# Fitting a minibinder to a DUF1330 protein

The surface our binder covers combines a helical stretch, neighbouring strands and short loops, with acidic side chains scattered among nonpolar ones. It belongs to a DUF1330 domain-containing protein from Pseudomonadota.

Here is the target: MAGRAQGYLISNFTVTDPELMTQYSQLAGPLAESYGGEVVVAVSDLATVEGQAQSTLIVIRFPSLAKAEAFYQDPAYAPVRDLRVKATTGGFLALVPSLPIIP

Here is the starting minibinder, 92 residues long: SSSYVISKDAKLKILNMDLEIKDGKVFVKKKDGTEKELSSFQTKFLVPTIAATIKKNGELDGVKLKQESPNKLIFKKDDKVLVFENGKFVKN

Predicted structure:
């Protein structure tokens, strides 16, 4: 019953081109899902209580950090990523492991 | 107040997409005339973008938005009402 660390893609940005962001979503969604991705946070009006952040926060959970990395590094993602970069401003995208879940 | 009638079906042209919401499921009409059902993942990814656009512009393609609670959005167009709650469009 060893715990396994999950992988997370954490993305914070402000959408500047909603039509282009929609195209991104239609292409990125199936690809991320094929790596076991699951959206666990999706807000468009992030309540930033301290510090500075962009208005949108997306968190996608993957079965492992390796799966999140494989999604991001998939050659099919490169042109799709370009759509997101063009459609958004500010913020960040990070791939991080969770702490392991140990019963 | 929670006095509203949830629309069974809706067809929307929004953000250059032809969307159909039917029985809580979302379909996108492709250029070749076929429809593709969006997965739960795709729906959860798409709806925040639509919501942000409506909030910024006041409305989008005749669709208005009310944030009822952190996890509940109400979309209105004409007399049609769609409820997106806990990551999913509510049936009925």
């Amino acid at each position: 019953m060893a715990g396994r660390a999950q992988g997370y893609l954490i993305s914070n940005f402000t959408v500047t081109d909603p039509e282009l962001m929609t195209q991104y979503s239609q292409l990125a969604g199936p690809l991320a899902e094929s790596y076991g991705g699951e959206v666990v946070v999706a807000v468009s009006d992030l309540a930033t209580v301290e510090g500075q952040a962009q208005s949108t926060l997306i968190v996608i959970r993957f079965p492992s950090l390796a799966k999140a990395e494989a999604f991001y590094q998939d050659p099919a993602y490169a042109p799709v990523r370009d759509l997101r970069v063009k459609a958004t401003t500010g913020g960040f995208l990070a791939l991080v492991p969770s702490l392991p879940i140990i019963p | 107040s929670s006095s509203y009638v949830i629309s069974k079906d809706a067809k929307l042209k929004i953000l250059n997409m032809d969307l159909e919401i039917k029985d809580g499921k979302v379909f996108v009409k492709k250029k070749d005339g076929t429809e593709k059902e969006l997965s739960s993942f795709q729906t959860k990814f798409l709806v925040p973008t639509i919501a942000a656009t409506i909030k910024k512009n006041g409305e989008l393609d005749g669709v208005k938005l009310k944030q009822e609670s952190p996890n509940k959005l109400i979309f209105k167009k004409d007399d049609k009402v769609l409820v997106f709650e806990n990551g999913k469009f509510v049936k009925n």

Every structure and outcome here is computed, with no binding measurement behind it. Each variant is made from, and compared with, the best design so far, which we call the reference.

## The binder's helix and its approach

Does predicted binding survive K44R intact? Yes, and it improves. Lys44, on the binder's helix, rests against target Val39. Arginine keeps that contact, adding a hydrogen bond to the Val39 backbone and a salt bridge to target Glu38. Its broad guanidinium group can serve several partners at once, which may explain the gain. This variant becomes the reference.

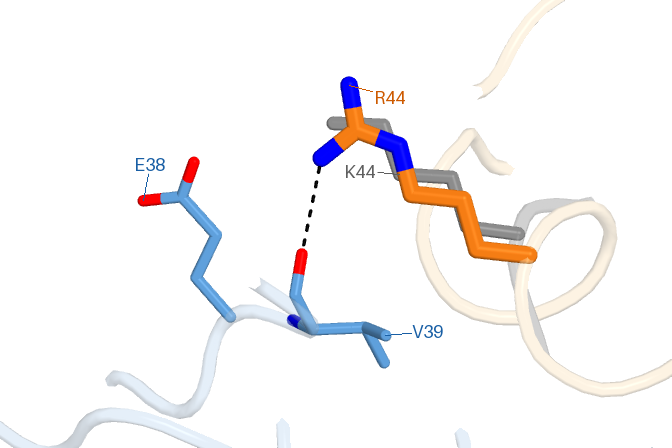
K44R beside target Glu38 and Val39, with the old side chain gray, the new one orange and target residues blue. Here and below, any dashes link polar atoms that lie close in one sampled model; the text counts only contacts that most of the models share.

Is F45I likely to strengthen binding? Yes, the prediction favors it. The binder's Phe45 touches target Met21, Tyr24, Ser25 and Ile58, whereas isoleucine keeps only Ser25. Elsewhere, binder Gln42 meets target Gln26, and binder Arg44 loses its salt bridge. These contacts do not explain the gain, though the ring may have fitted awkwardly. We carry Ile45 forward.

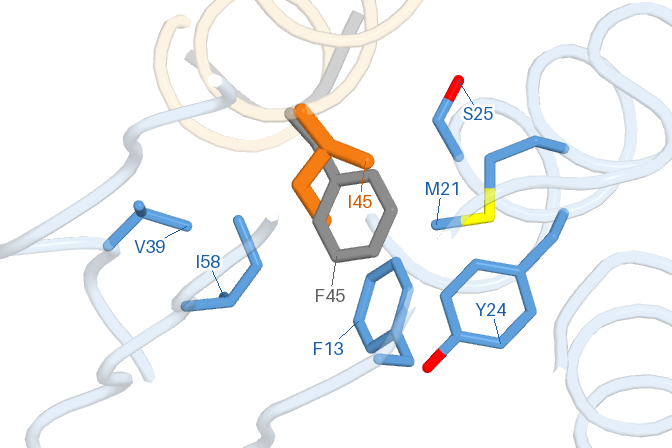
F45I among target residues including Met21, Tyr24, Ser25 and Ile58.

Is the L38S variant an improvement over the reference? No, it is a predicted step backward. Leu38, in the loop before the binder's helix, only grazes target Gln26, and serine finds no lasting contact. So little changes at the interface that the cause is unclear; perhaps leucine steadies the loop. Leu38 stays.

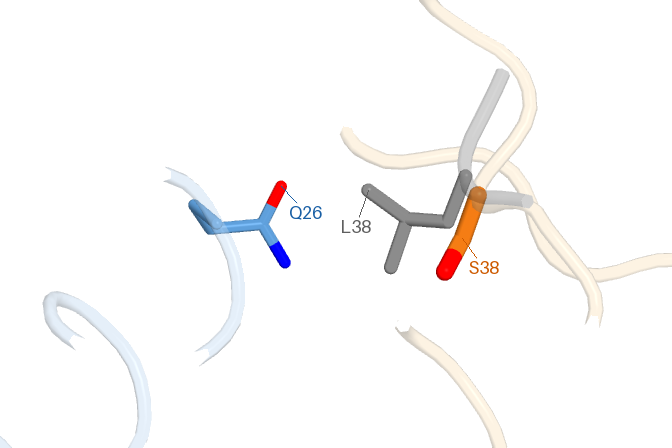
L38S near target Gln26.

Any binding benefit from I45L? Yes, a predicted benefit. Leucine retains the contact with target Ser25 and also reaches Val39 and Ile58 on the target's strands. It branches farther from the backbone than isoleucine and generally suits helices better. Since the larger phenylalanine fares worse than either, shape seems to matter more than bulk. Leu45 joins the reference.

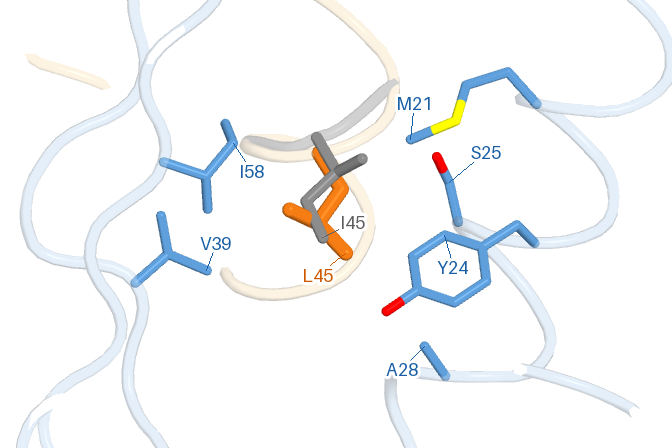
I45L among target residues including Ser25, Val39 and Ile58.

## Across the target's helix and strands

Should we consider the L15K variant a downgrade? Yes, a large one in predicted binding. From a binder loop, Leu15 lies against target Pro18, Glu19 and Thr22. Lysine touches only Glu19 and forms no salt bridge with it, although binder Arg44 regains its own with target Glu38. A nearby opposite charge apparently cannot replace the lost nonpolar packing, and we keep Leu15.

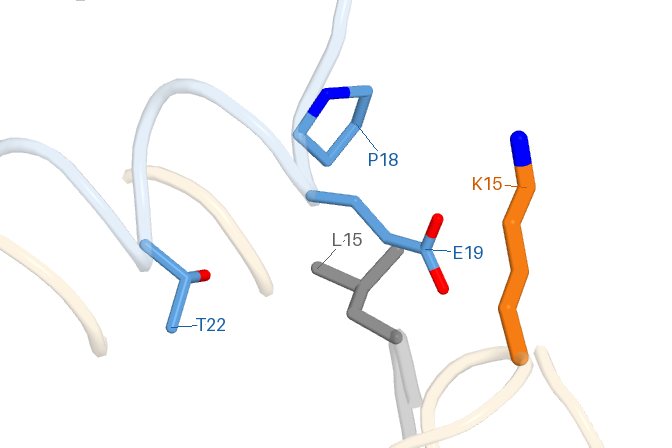
L15K beside target Pro18, Glu19 and Thr22.

Does R44Y weaken or strengthen binding? It is predicted to weaken it sharply. Binder Arg44 touches target Val39 and hydrogen-bonds to its backbone, but the tyrosine variant cannot be placed reliably, so its contacts are unknown. A rigid ring may be a poor substitute for a flexible, positive side chain beside the target's acidic Glu38. The reference stands.

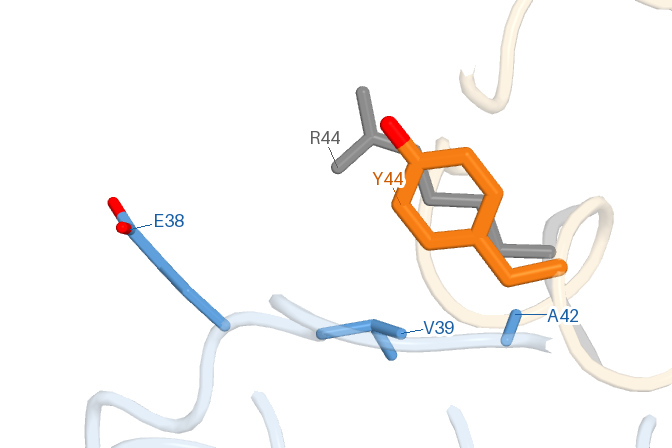
R44Y with target Glu38, Val39 and Ala42.

Does modelled binding survive F41T intact? Yes, it is about the same. The binder's Phe41 spreads over target Gly29, Ala32, Glu33, Gly37, Glu38, Val39 and Ile60. Threonine covers just Gly29 and Glu33, but hydrogen-bonds to the latter. Meanwhile, binder Gln42 reaches target Pro30, and binder Leu45 gains contact with target Ala28 and a backbone hydrogen bond to target Ser25. These additions plausibly offset the missing ring. With no net gain, Phe41 remains.

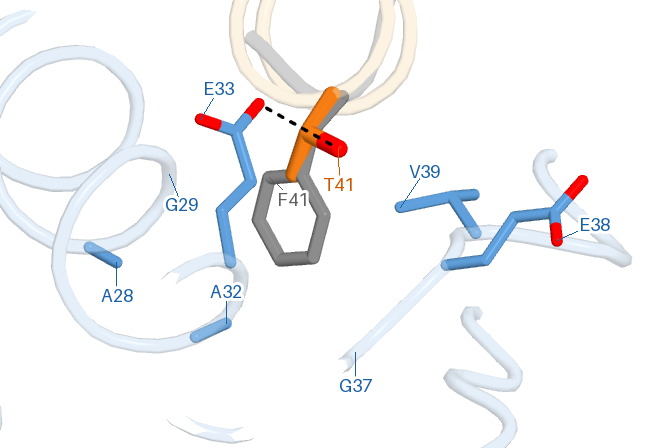
F41T facing target residues including Gly29, Ala32, Glu33 and Val39.

Is R44W/L46A/Q67N likely to strengthen binding? No, it is expected to weaken it greatly. In the reference, binder Arg44 holds target Val39, binder Leu46 leans on target Thr22, and binder Gln67 brushes target Asp45. The variant has no dependable placement and is dropped. A ring at position 44 recalls the tyrosine result, but we cannot assign the loss to one mutation.

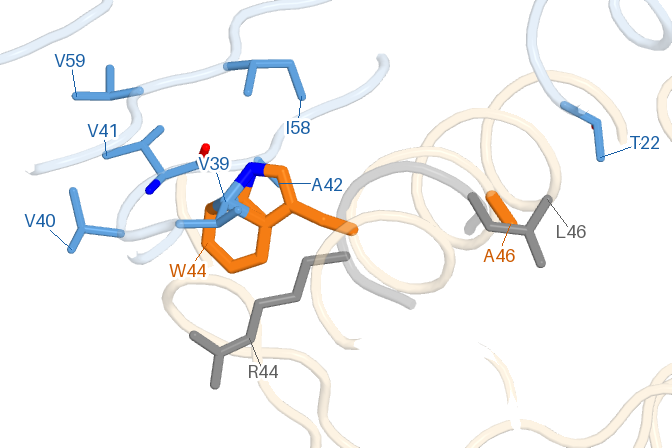
R44W and L46A with target residues including Thr22, Val39 and Ile58.

Is the F41E/A52Q/K55H variant an improvement over the reference? No, predicted binding takes a long step backward. The mutations replace the binder's broadly packed Phe41, its Ala52 at the fringe of target Ser44, and its Lys55, which pairs with target Asp45. Glutamate might be repelled by target Glu33 and Glu38, and mostly neutral histidine is a poor salt-bridge partner. Without a trustworthy complex or separate mutations, these remain guesses. We keep the reference.

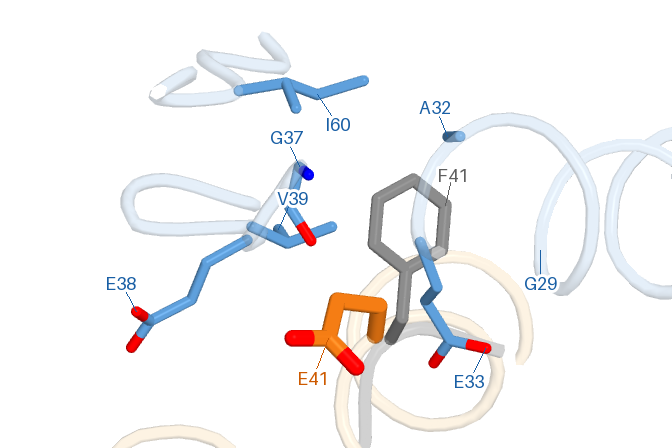
F41E, laid onto the earlier design's pose, near target Gly29, Glu33, Glu38 and Val39.

## The binder's loops

Any binding benefit from L15A? None; it is a severe predicted liability. Alanine loses leucine's hold on target Pro18, Glu19 and Thr22. The binder's helix also suffers: Leu45, Leu46 and Thr49 lose target Val39, Thr22 and Pro18, respectively. Together with the lysine result, this suggests that a sizeable nonpolar side chain here helps seat the whole binder. Leu15 stays.

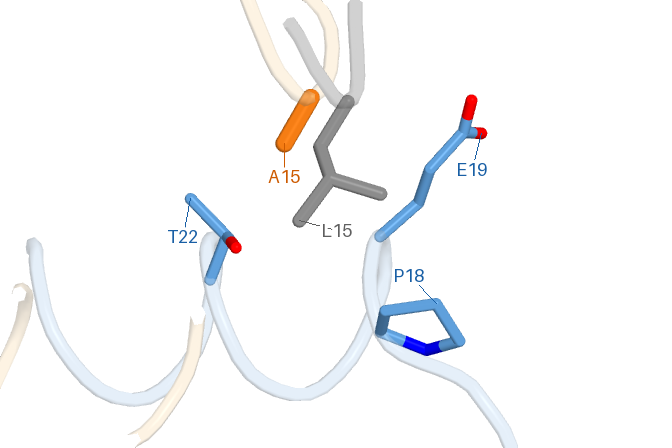
L15A beside target Pro18, Glu19 and Thr22.

Should the S39H variant count as a downgrade? Yes, the computed drop is steep. Binder Ser39 hydrogen-bonds to target Glu33, while histidine makes no consistent contact. Binder Gln42 gains target Pro30 but loses its bond to the backbone of target Gln26, and binder Leu45 leaves target Ile58. A small hydroxyl probably fits where a ring cannot, and we retain Ser39.

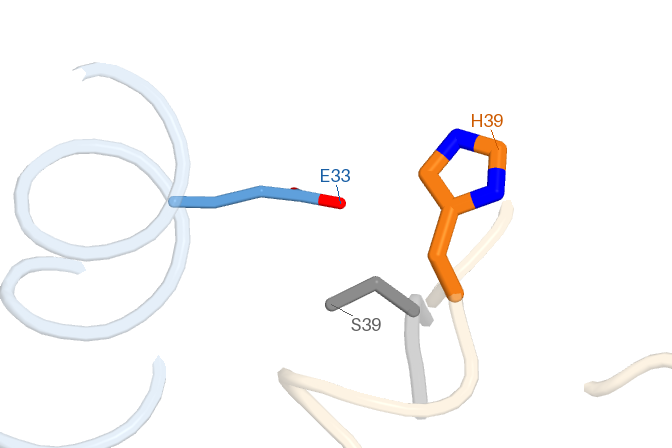
S39H near target Glu33.

## Along the binder's helix and nearby strand

Does M17L/R44K/P48V weaken or strengthen binding? It strengthens it, by prediction. Where binder Pro48 touches only target Ala42, valine also reaches Val43, Ser44 and Ile58. Binder Lys44 preserves arginine's contacts with target Val39, while binder Leu17 merely skims target Thr22 and Gln26 in place of methionine's firmer contact with Thr22. Binder Lys55 adds a hydrogen bond to target Ser44, and binder Leu45 loses target Val39.

Valine is a tempting explanation, since it widens the packing and restores a backbone amide hydrogen to the helix, but no variant isolates it. All three mutations enter the reference.

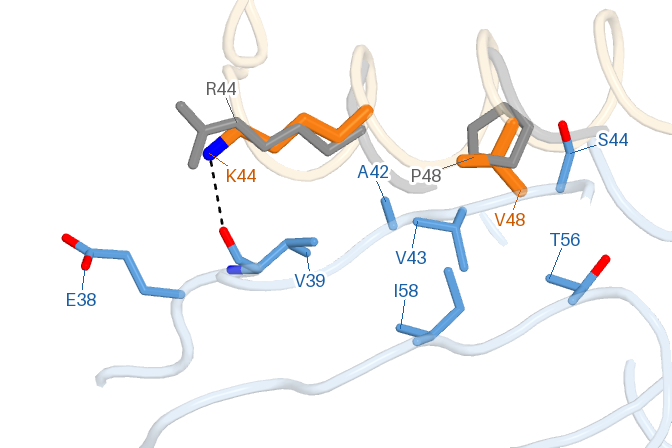
P48V and R44K with target residues including Val39, Ala42, Val43, Ser44 and Ile58.

Does predicted binding survive T49K intact? No, it weakens drastically. Binder Thr49 nestles against target Pro18 and Met21, and with lysine no convincing bound arrangement emerges. A long, charged side chain probably finds neither room nor a partner on that nonpolar patch. Thr49 stays.

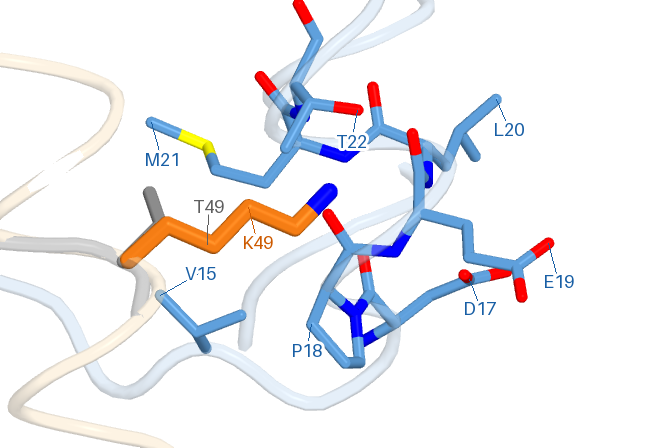
T49K, laid onto the earlier design's pose, near target Pro18, Met21 and Thr22.

Is L46K likely to strengthen binding? No, the prediction is weaker binding. Binder Leu46 rests on target Thr22; lysine instead hydrogen-bonds to that residue's backbone and to target Ser25 and Gln26. Extra hydrogen bonds need not help, and these may fail to repay the lost packing and the cost of stripping water from a charge. We keep Leu46.

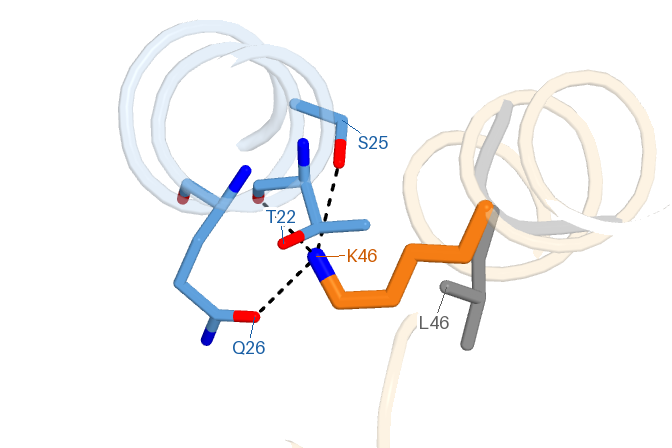
L46K beside target Thr22, Ser25 and Gln26.

Is the F41L/V48M/K56E variant an improvement over the reference? No, it is a major predicted setback. The binder's Phe41 and Val48 both make broad contacts, whereas its Lys56 scarcely reaches target Val15. Reshaping two packed positions together may spoil the fit, but the variant's placement is too uncertain to tell. The reference is unchanged.

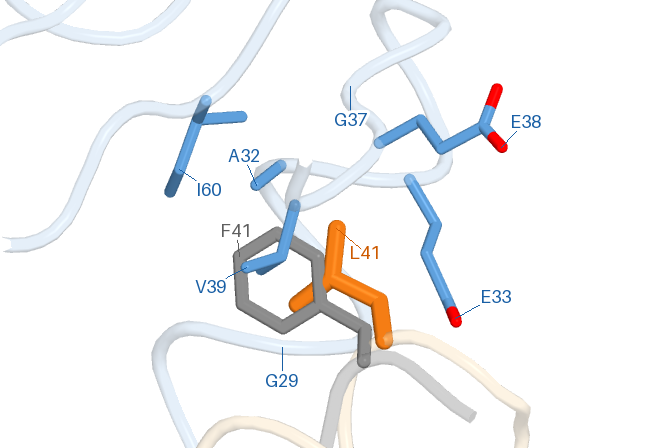
F41L facing target residues including Gly29, Ala32, Val39 and Ile60.

Any binding benefit from L17F/Q42G/K55A? None; it is a heavy liability in the prediction. Binder Phe17 settles on target Thr22 more fully than leucine does. However, glycine loses binder Gln42's hydrogen bond to the backbone of target Gln26, and alanine loses binder Lys55's bonds to target Ser44 and Asp45. Contacts also shift around binder Phe41 and Leu45, and binder Leu15 slips off target Glu19 and Thr22. Lost polar anchors and a helix loosened by glycine could both contribute. None of these mutations is kept.

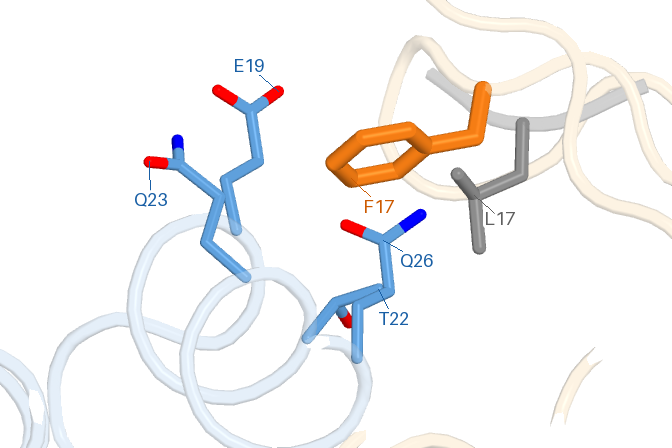
L17F near target Glu19, Thr22, Gln23 and Gln26.

## The whole interface

The best design overall is the reference established by M17L/R44K/P48V. It differs from the start by M17L/F45L/P48V, with position 44 back at lysine. Its predicted binding is far better than the starting design's, and its interface is modelled with confidence.

Here is its sequence: SSSYVISKDAKLKILNLDLEIKDGKVFVKKKDGTEKELSSFQTKLLVVTIAATIKKNGELDGVKLKQESPNKLIFKKDDKVLVFENGKFVKN

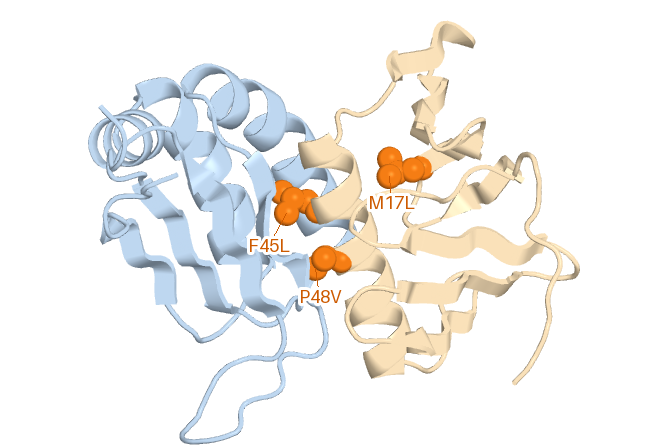
The final complex, with the target pale blue, the binder pale orange and side chains that differ from the start as orange spheres.

What, then, does this target want? Along its helical stretch, the predictions favor uncharged packing: binder Leu15 over target Pro18, Glu19 and Thr22, binder Leu46 on Thr22, and the binder's compact Thr49 against target Pro18 and Met21. Toward the strands, they favor leucine at binder position 45 and, as part of a combined change, valine at 48. Position 41 accepts either phenylalanine's broad packing or threonine's hydrogen bond.

Around that core, the favored binder offers a small hydroxyl at 39 for target Glu33 and a flexible, positive donor at 44 for the backbone of target Val39. It also retains Gln42 for target Gln26 and Lys55 for target Ser44 and Asp45, though neither is tested alone. On the binder, the predictions advise against lysine at 15, 46 or 49, rings at 39 or 44, and shrinking Leu15 or Leu38.